Scientist: The target is the bacterial small ribosomal subunit protein uS8: MNDRISDLLARLQNGIIARKETINVPVTKGNKGVLDILKREEMINGYENDPEDVTMFRVTYMYTDGEPEVSKFVRISKPGLRKYVTAKDIKPVMNGRGISIISTSQGLMSGAVAKSKKLGGELICEIW

The starting nanobody, numbered sequentially along its chain, is: EVQLVESGGGVVQPGRSLRLSCAASGFTFGEASEHWVRQAPGKGLEWIGNITPDSRTRYNPSLKSLVTISRDDSTNTLYLQMNSLRAEDTAIYYCARRDFGDPPGPLSFAYWGKGTLVTVSS

Here is the predicted structure of the unmutated complex.
């Protein structure tokens, strides 16, 4: 399976289920783009290159009062069935509690940012 | 050069409301999360809350009913609305922002304002 974003989301989901403080994910452009959005949206505490493995990022989850800030990572568009949205059709995730990630002509961004810029694109995932 | 300047502090009576402002120069708000933090006399730093690029807000549970964070993109200004102020809300209030590449950690912000003093006194 050559779906690196689905692998990222599965790793992130499994780490939350296991209540881990950190997990490792592969260093790729796509993974970095997703992690940058999560960091900017305060859905993870951050990430860094793993000092012991240059092929991996070490991601630190964000917990508030012992509860994770994110509970679900859902892949939407897949290589076998792509999903696209116009700026007008971008909808809030979980009544605004979550985010979507859109691949636009200007790069990866959250759904609300894409909508404010009047950009549509490929609906990559929803995170809440 | 990135600078954050808080304003709106001063002496206020208990039970009143106050709105603090944070003006930014050298960057545009909405490209990263912006935070409010306070420090009462003789105490450590206390995180108040943040607003994200996606305009989602998150608050310290102990302060959630008392504060509201907002951002005005047209004026590049961050706001903290505080209601029903009490003596324990006396503190220096800071706005703060993370930068790309900062290591993970609580209150690990790359940019801090100089703060604005709020004194709640009869």
């Amino acid at each position: 399976m050559n779906d690196r974003i689905s692998d990222l989301l599965a790793r992130l989901q499994n780490g939350i289920i296991a209540r881990k403080e950190t997990i490792n994910v592969p260093v790729t452009k796509g993974n970095k783009g997703v992690l940058d959005i999560l960091k900017r949206e305060e859905m993870i505490n951050g990430y860094e290159n793993d000092p012991e493995d240059v092929t991996m990022f070490r991601v630190t989850y964000m917990y508030t009062d012992g509860e994770p800030e994110v509970s679900k990572f859902v892949r939407i568009s897949k290589p076998g069935l792509r999903k696209y949205v116009t700026a007008k059709d971008i909808k809030p995730v979980m009544n605004g509690r979550g985010i979507s990630i859109i691949s636009t002509s200007q790069g990866l961004m959250s759904g609300a940012v894409a909508k404010s810029k009047k950009l549509g694109g490929e609906l990559i995932c929803e995170i809440w | 050069e990135v600078q954050l300047v808080e304003s709106g502090g001063g002496v206020v009576q208990p039970g009143r409301s106050l709105r603090l402002s944070c003006a930014a120069s050298g960057f545009t708000f909405g490209e990263a999360s912006e935070h409010w933090v306070r420090q009462a006399p003789g105490k450590g730093l206390e995180w108040i809350g943040n607003i994200t690029p996606d305009s989602r807000t998150r608050y310290n549970p102990s302060l959630k009913s008392l504060v509201t964070i907002s951002r005005d993109d047209s004026t590049n200004t961050l706001y903290l609305q505080m209601n029903s102020l009490r003596a324990e809300d006396t503190a220096i209030y800071y706005c703060a922002r993370r930068d790309f590449g900062d290591p993970p950690g609580p209150l690990s912000f790359a940019y801090w304002g100089k703060g604005t003093l709020v004194t709640v006194s009869s």

Colleague: Every structure and outcome here comes from computational prediction, and none is measured in a lab.

Scientist: The first step is Thr52→Lys in the binder's CDR2, where threonine hydrogen-bonds to the target's Glu41 and rests against it. What happens?

Colleague: Predicted binding is far weaker, so the starting design remains the parent, the one we build on. No reliable binding arrangement emerges. Although lysine complements glutamate's charge, it may be too long for this close contact.

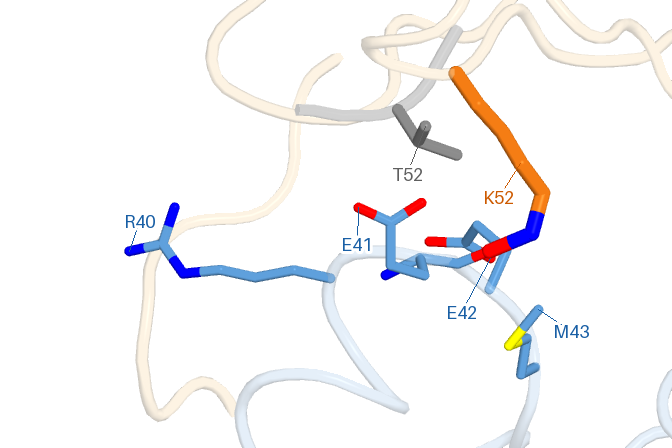
Thr52→Lys, with the old side chain gray, the new one orange, and target residues Arg40, Glu41, Glu42 and Met43 blue. Here and below, any dashes link polar atoms that lie close in one sampled model; a bond that most other predictions lack is treated as absent in the text.

Scientist: In CDR1, Ser33 hydrogen-bonds to the target's Arg40 backbone and touches Glu42. What about Ser33→Val?

Colleague: It is predicted to bind worse, and serine stays. The variant's placement is uncertain, but valine lacks the hydroxyl for that bond, and its branch may crowd the site.

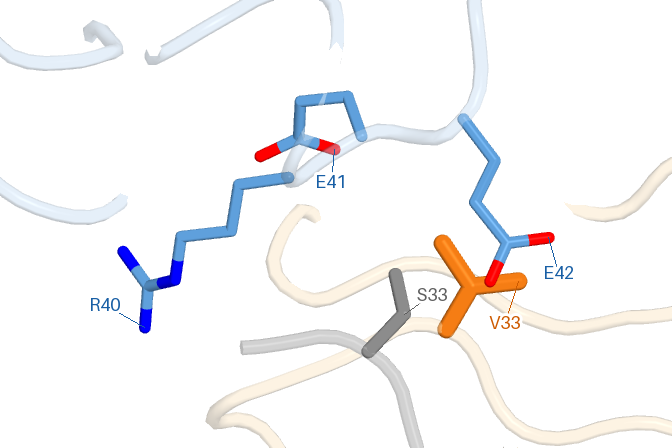
Ser33→Val beside target Arg40, Glu41 and Glu42.

Scientist: Next come Glu31→Trp in CDR1 and Asp54→Phe in CDR2. Glu31 grazes the target's Arg40. Asp54 touches target Glu41, Ile99 and Ala112, and its backbone hydrogen-bonds to Glu41.

Colleague: Together they are predicted to destabilize the complex, so neither is kept. There is no dependable structure to inspect. Aromatic bulk may be the trouble, but neither substitution can be singled out.

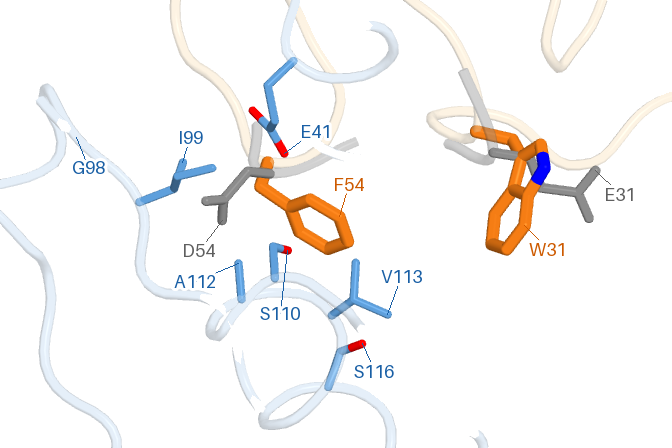
Glu31→Trp and Asp54→Phe, with target residues including Glu41, Ile99 and Ala112.

Scientist: How about Arg98→Lys with Leu107→Gln, both in CDR3? Arg98 forms a salt bridge with the target's Glu42, while Leu107 has no lasting contact.

Colleague: This pair is predicted to bind better and becomes the parent. Lys98 keeps the bridge, and Gln107 hydrogen-bonds to the target's Lys39 backbone, although binder Asp102 loses its bond to Lys39. Glutamine's amide may help, since leucine's side chain cannot make such a bond.

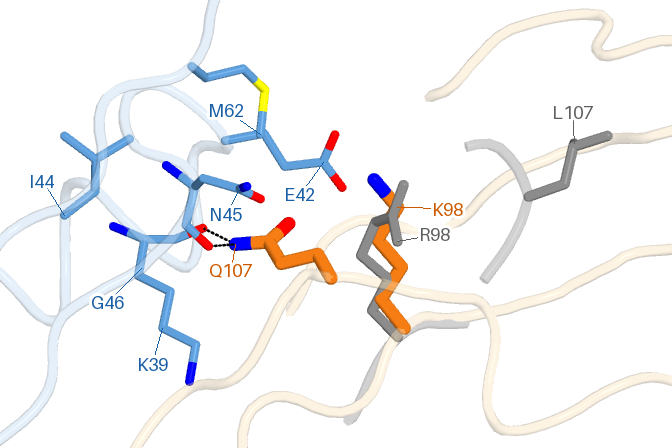
Arg98→Lys and Leu107→Gln near target Lys39, Glu42 and Asn45, with the old binder overlaid on the new pose.

Scientist: What does Lys98→Arg do alone, reversing the residue that bridges to target Glu42?

Colleague: Predicted binding is about the same, and the parent keeps lysine. Arginine now hydrogen-bonds to the target's Asn45 instead. Either residue seems acceptable, which points to Gln107 as the source of the previous gain.

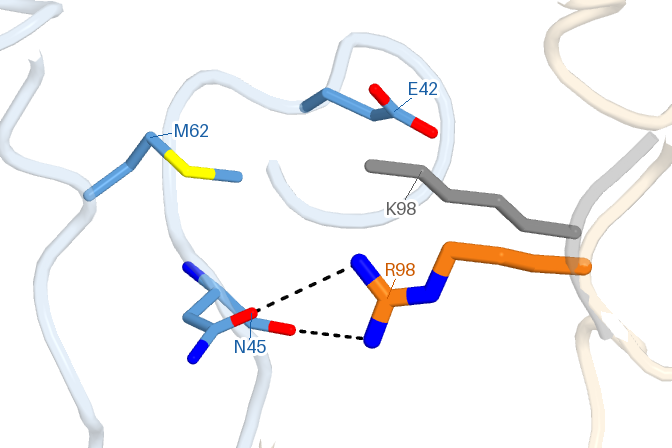
Lys98→Arg with target Glu42, Asn45 and Met62.

Scientist: Arg56 in CDR2 forms a salt bridge with target Glu41, hydrogen-bonds to the Glu41 and Arg97 backbones, and leans on Met43. How does Arg56→Lys fare?

Colleague: It is predicted to bind far worse, so arginine stays. The complex cannot be modelled with confidence. Lysine preserves the charge, but probably cannot reach several partners at once as arginine's broad guanidinium group does.

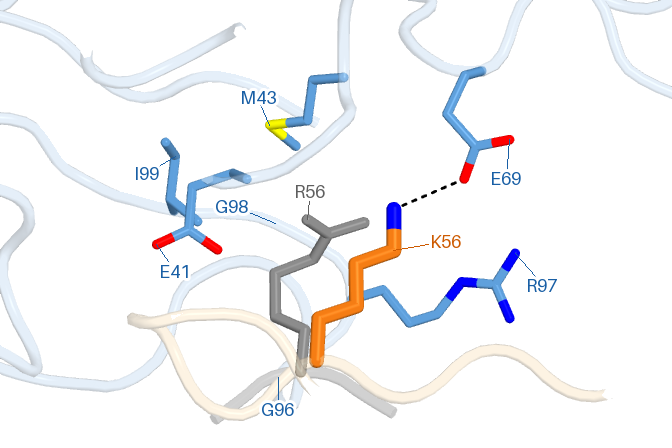
Arg56→Lys among target residues including Glu41, Met43 and Arg97.

Scientist: And Pro106→Ser in CDR3, where proline only brushes the target's Asn45?

Colleague: That is predicted to stabilize the complex, and it carries forward. Ser106 has no steady partner, but the backbones of binder Phe100 and Asp102 gain hydrogen bonds to target Lys39. Ser33's bond to target Arg40 and Lys98's salt bridge are lost. Removing proline's constraint may let the loop settle differently.

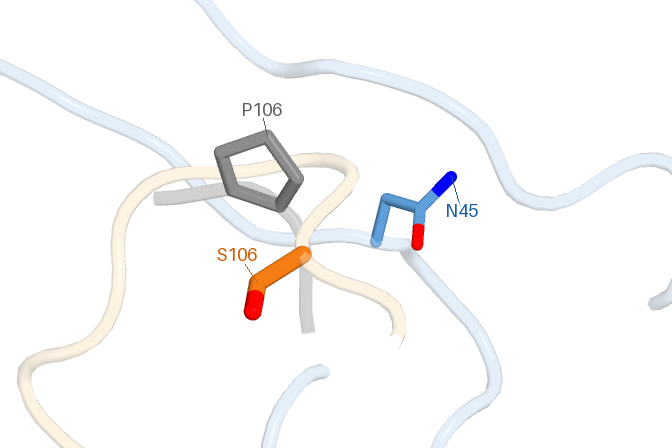
Pro106→Ser next to target Asn45.

Scientist: Binder Asp54 now touches target Ile99, Ser110 and Ala112, hydrogen-bonding to Ser110 and the Ala112 backbone. Its own backbone bonds to Glu41, whose like charge sits nearby. What follows from Asp54→Tyr?

Colleague: Much weaker predicted binding, so the parent stands. Tyrosine keeps the backbone bond and touches Glu41 and Ala112, but the other hydrogen bonds go, as does binder Arg58's salt bridge to target Glu69. The ring is probably too large.

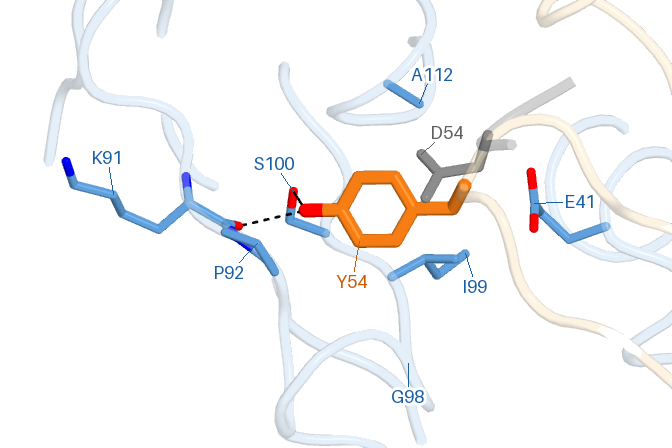
Asp54→Tyr with target residues including Glu41, Ile99 and Ala112.

Scientist: What about Asp54→Ser, starting from those same contacts?

Colleague: Predicted binding is stronger, making this the parent. Serine keeps the backbone bond and hydrogen-bonds to target Glu41 and Ser110, while binder Ser33 regains its bond to Arg40. A small, neutral hydroxyl likely turns repulsion from Glu41 into a favorable contact.

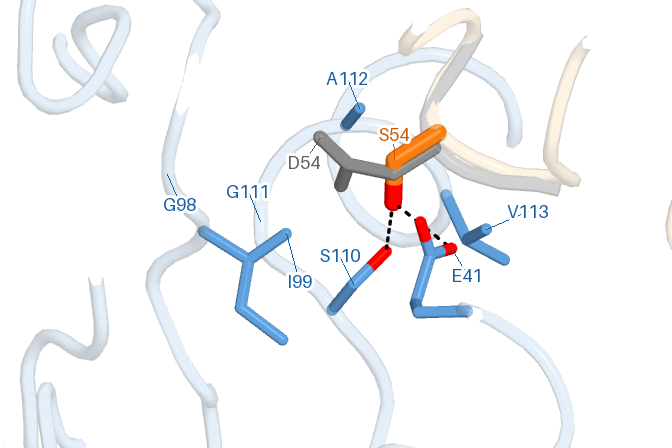
Asp54→Ser with target residues including Glu41, Ser110 and Ala112.

Scientist: Take Gly101→Asp with Asp102→Ala in CDR3. Gly101 hardly reaches the target's Lys39, and Asp102's backbone hydrogen-bonds to it.

Colleague: The variant is predicted to bind better, and both are kept. Ala102 retains the backbone bond, Asp101 finds no stable partner, and binder Pro53 gains contact with target Glu41. These contacts don't clearly explain the gain or show which substitution matters.

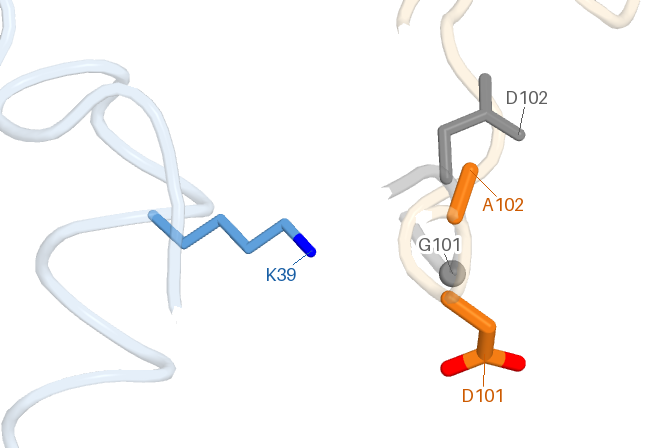
Gly101→Asp and Asp102→Ala beside target Lys39.

Scientist: Nearby, Phe100 lies against target Asp36, Lys39 and Arg40, with a backbone bond to Lys39. What does Phe100→Tyr do?

Colleague: It leaves predicted binding essentially unchanged, so phenylalanine stays. Tyrosine keeps the backbone bond and the Arg40 contact. Its hydroxyl finds no target partner, which may be why it adds nothing.

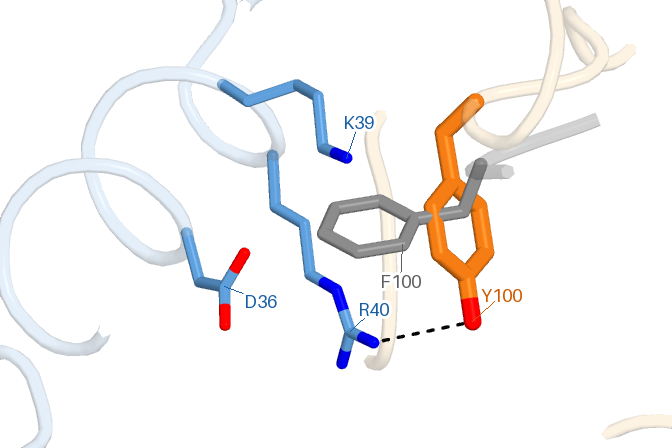
Phe100→Tyr with target Asp36, Lys39 and Arg40.

Scientist: And Arg58→Glu in CDR2, where arginine forms a salt bridge with the target's Glu69?

Colleague: The complex is predicted to be about as stable, and the parent is retained. Glu58 sits near Glu69 despite their like charges, so the contacts don't explain this. That bridge may contribute little.

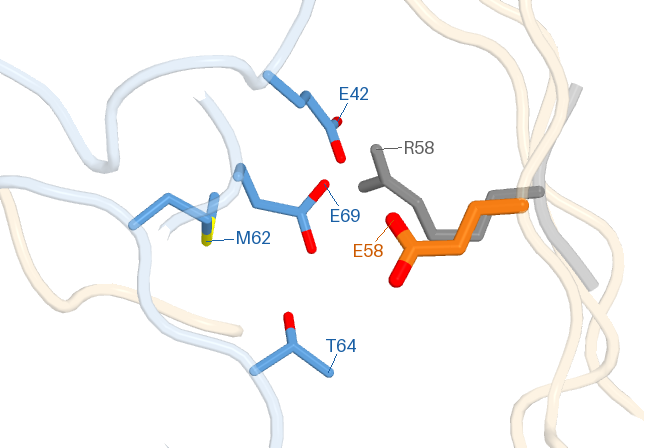
Arg58→Glu near target Glu42, Met62, Thr64 and Glu69.

Scientist: Pro53 in CDR2 rests on target Arg40 and Glu41. How does Pro53→Tyr compare?

Colleague: It is predicted to bind worse and is dropped. Tyrosine additionally reaches target Ile37, Ser110 and Val113, but binder Ser33 loses its bond to Arg40. Proline's compact, rigid shape may matter more than extra contact.

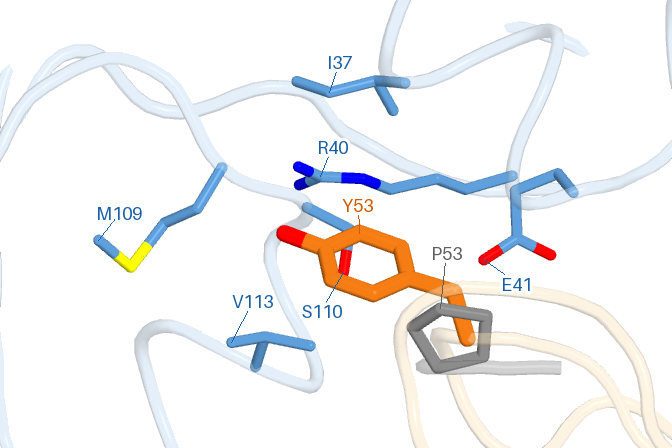
Pro53→Tyr among target residues including Ile37, Arg40, Glu41 and Val113.

Scientist: What of Ser54→Thr, given serine's hydrogen bonds to target Glu41 and Ser110?

Colleague: Predicted binding weakens, so serine remains. Threonine still bonds to Glu41 and presses against it, Ile99 and Ala112, but loses the Ser110 bond. Even an added methyl may misalign the hydroxyl here.

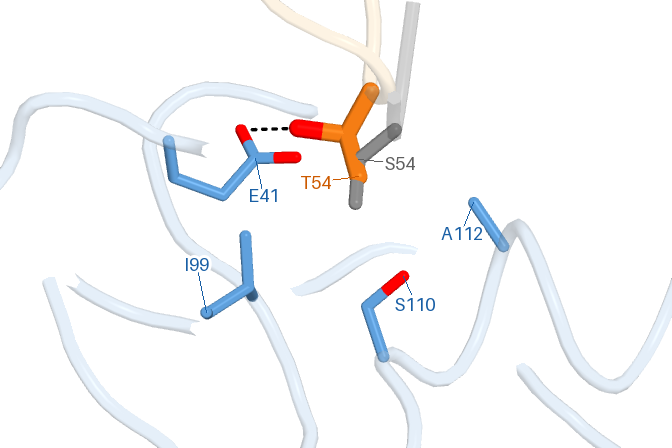
Ser54→Thr with target Glu41, Ile99, Ser110 and Ala112.

Scientist: Glu34 in CDR1 has no consistent target contact. What happens with Glu34→Met?

Colleague: This substitution is predicted to stabilize the complex and is kept. Met34 has no regular target contact either, but binder Glu31 now rests against target Arg40 and forms a salt bridge with it. The effect is probably indirect, perhaps through the shape of CDR1.

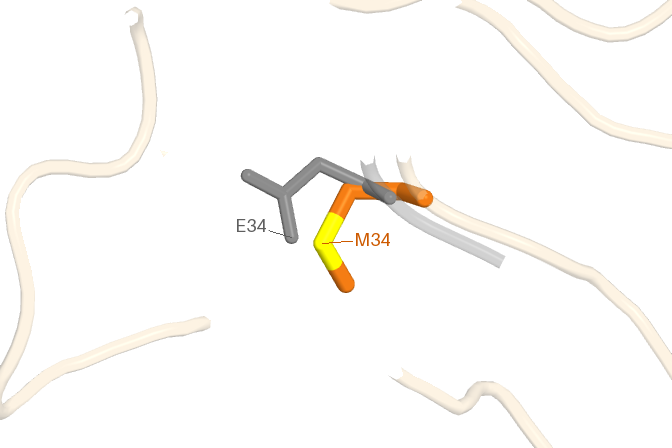
Glu34→Met, with no target residue close enough to be drawn.

Scientist: Which design is best overall?

Colleague: The one carrying Glu34→Met, Asp54→Ser, Arg98→Lys, Gly101→Asp, Asp102→Ala, Pro106→Ser and Leu107→Gln. It is predicted to bind far better than the start, with a confidently modelled interface.

Its sequence is: EVQLVESGGGVVQPGRSLRLSCAASGFTFGEASMHWVRQAPGKGLEWIGNITPSSRTRYNPSLKSLVTISRDDSTNTLYLQMNSLRAEDTAIYYCARKDFDAPPGSQSFAYWGKGTLVTVSS

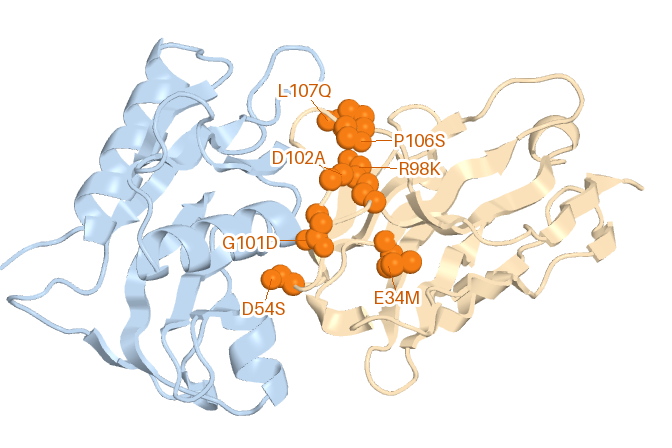
The final complex, with the target pale blue, the binder pale orange, and side chains that differ from the start as orange spheres.

Scientist: So what does this target want from a binder?

Colleague: The predictions favor closely fitted hydrogen-bond donors around the target's Arg40, Glu41 and Glu42. On the binder, that means small hydroxyl residues, Ser33, Thr52 and Ser54, plus Arg56, whose charge alone seems insufficient. His35 and Asn50 also bond to target Glu42, though neither is varied here.

Around that center, binder Pro53 and an aromatic ring at 100 lie against target Arg40, while Glu31 pairs with its charge. Binder Pro104 covers target Gly46 through Glu48 and Thr60. The predictions also favor Met34, Ser106, Gln107 and the Asp101–Ala102 pair, perhaps for loop shape, since none holds a steady target contact in the final model.

Position 58 tolerates charge reversal, 98 takes lysine or arginine, and 100 takes phenylalanine or tyrosine. The predictions argue against lysine at 52 or 56, valine at 33, tyrosine at 53, and an acidic, branched or aromatic side chain at 54.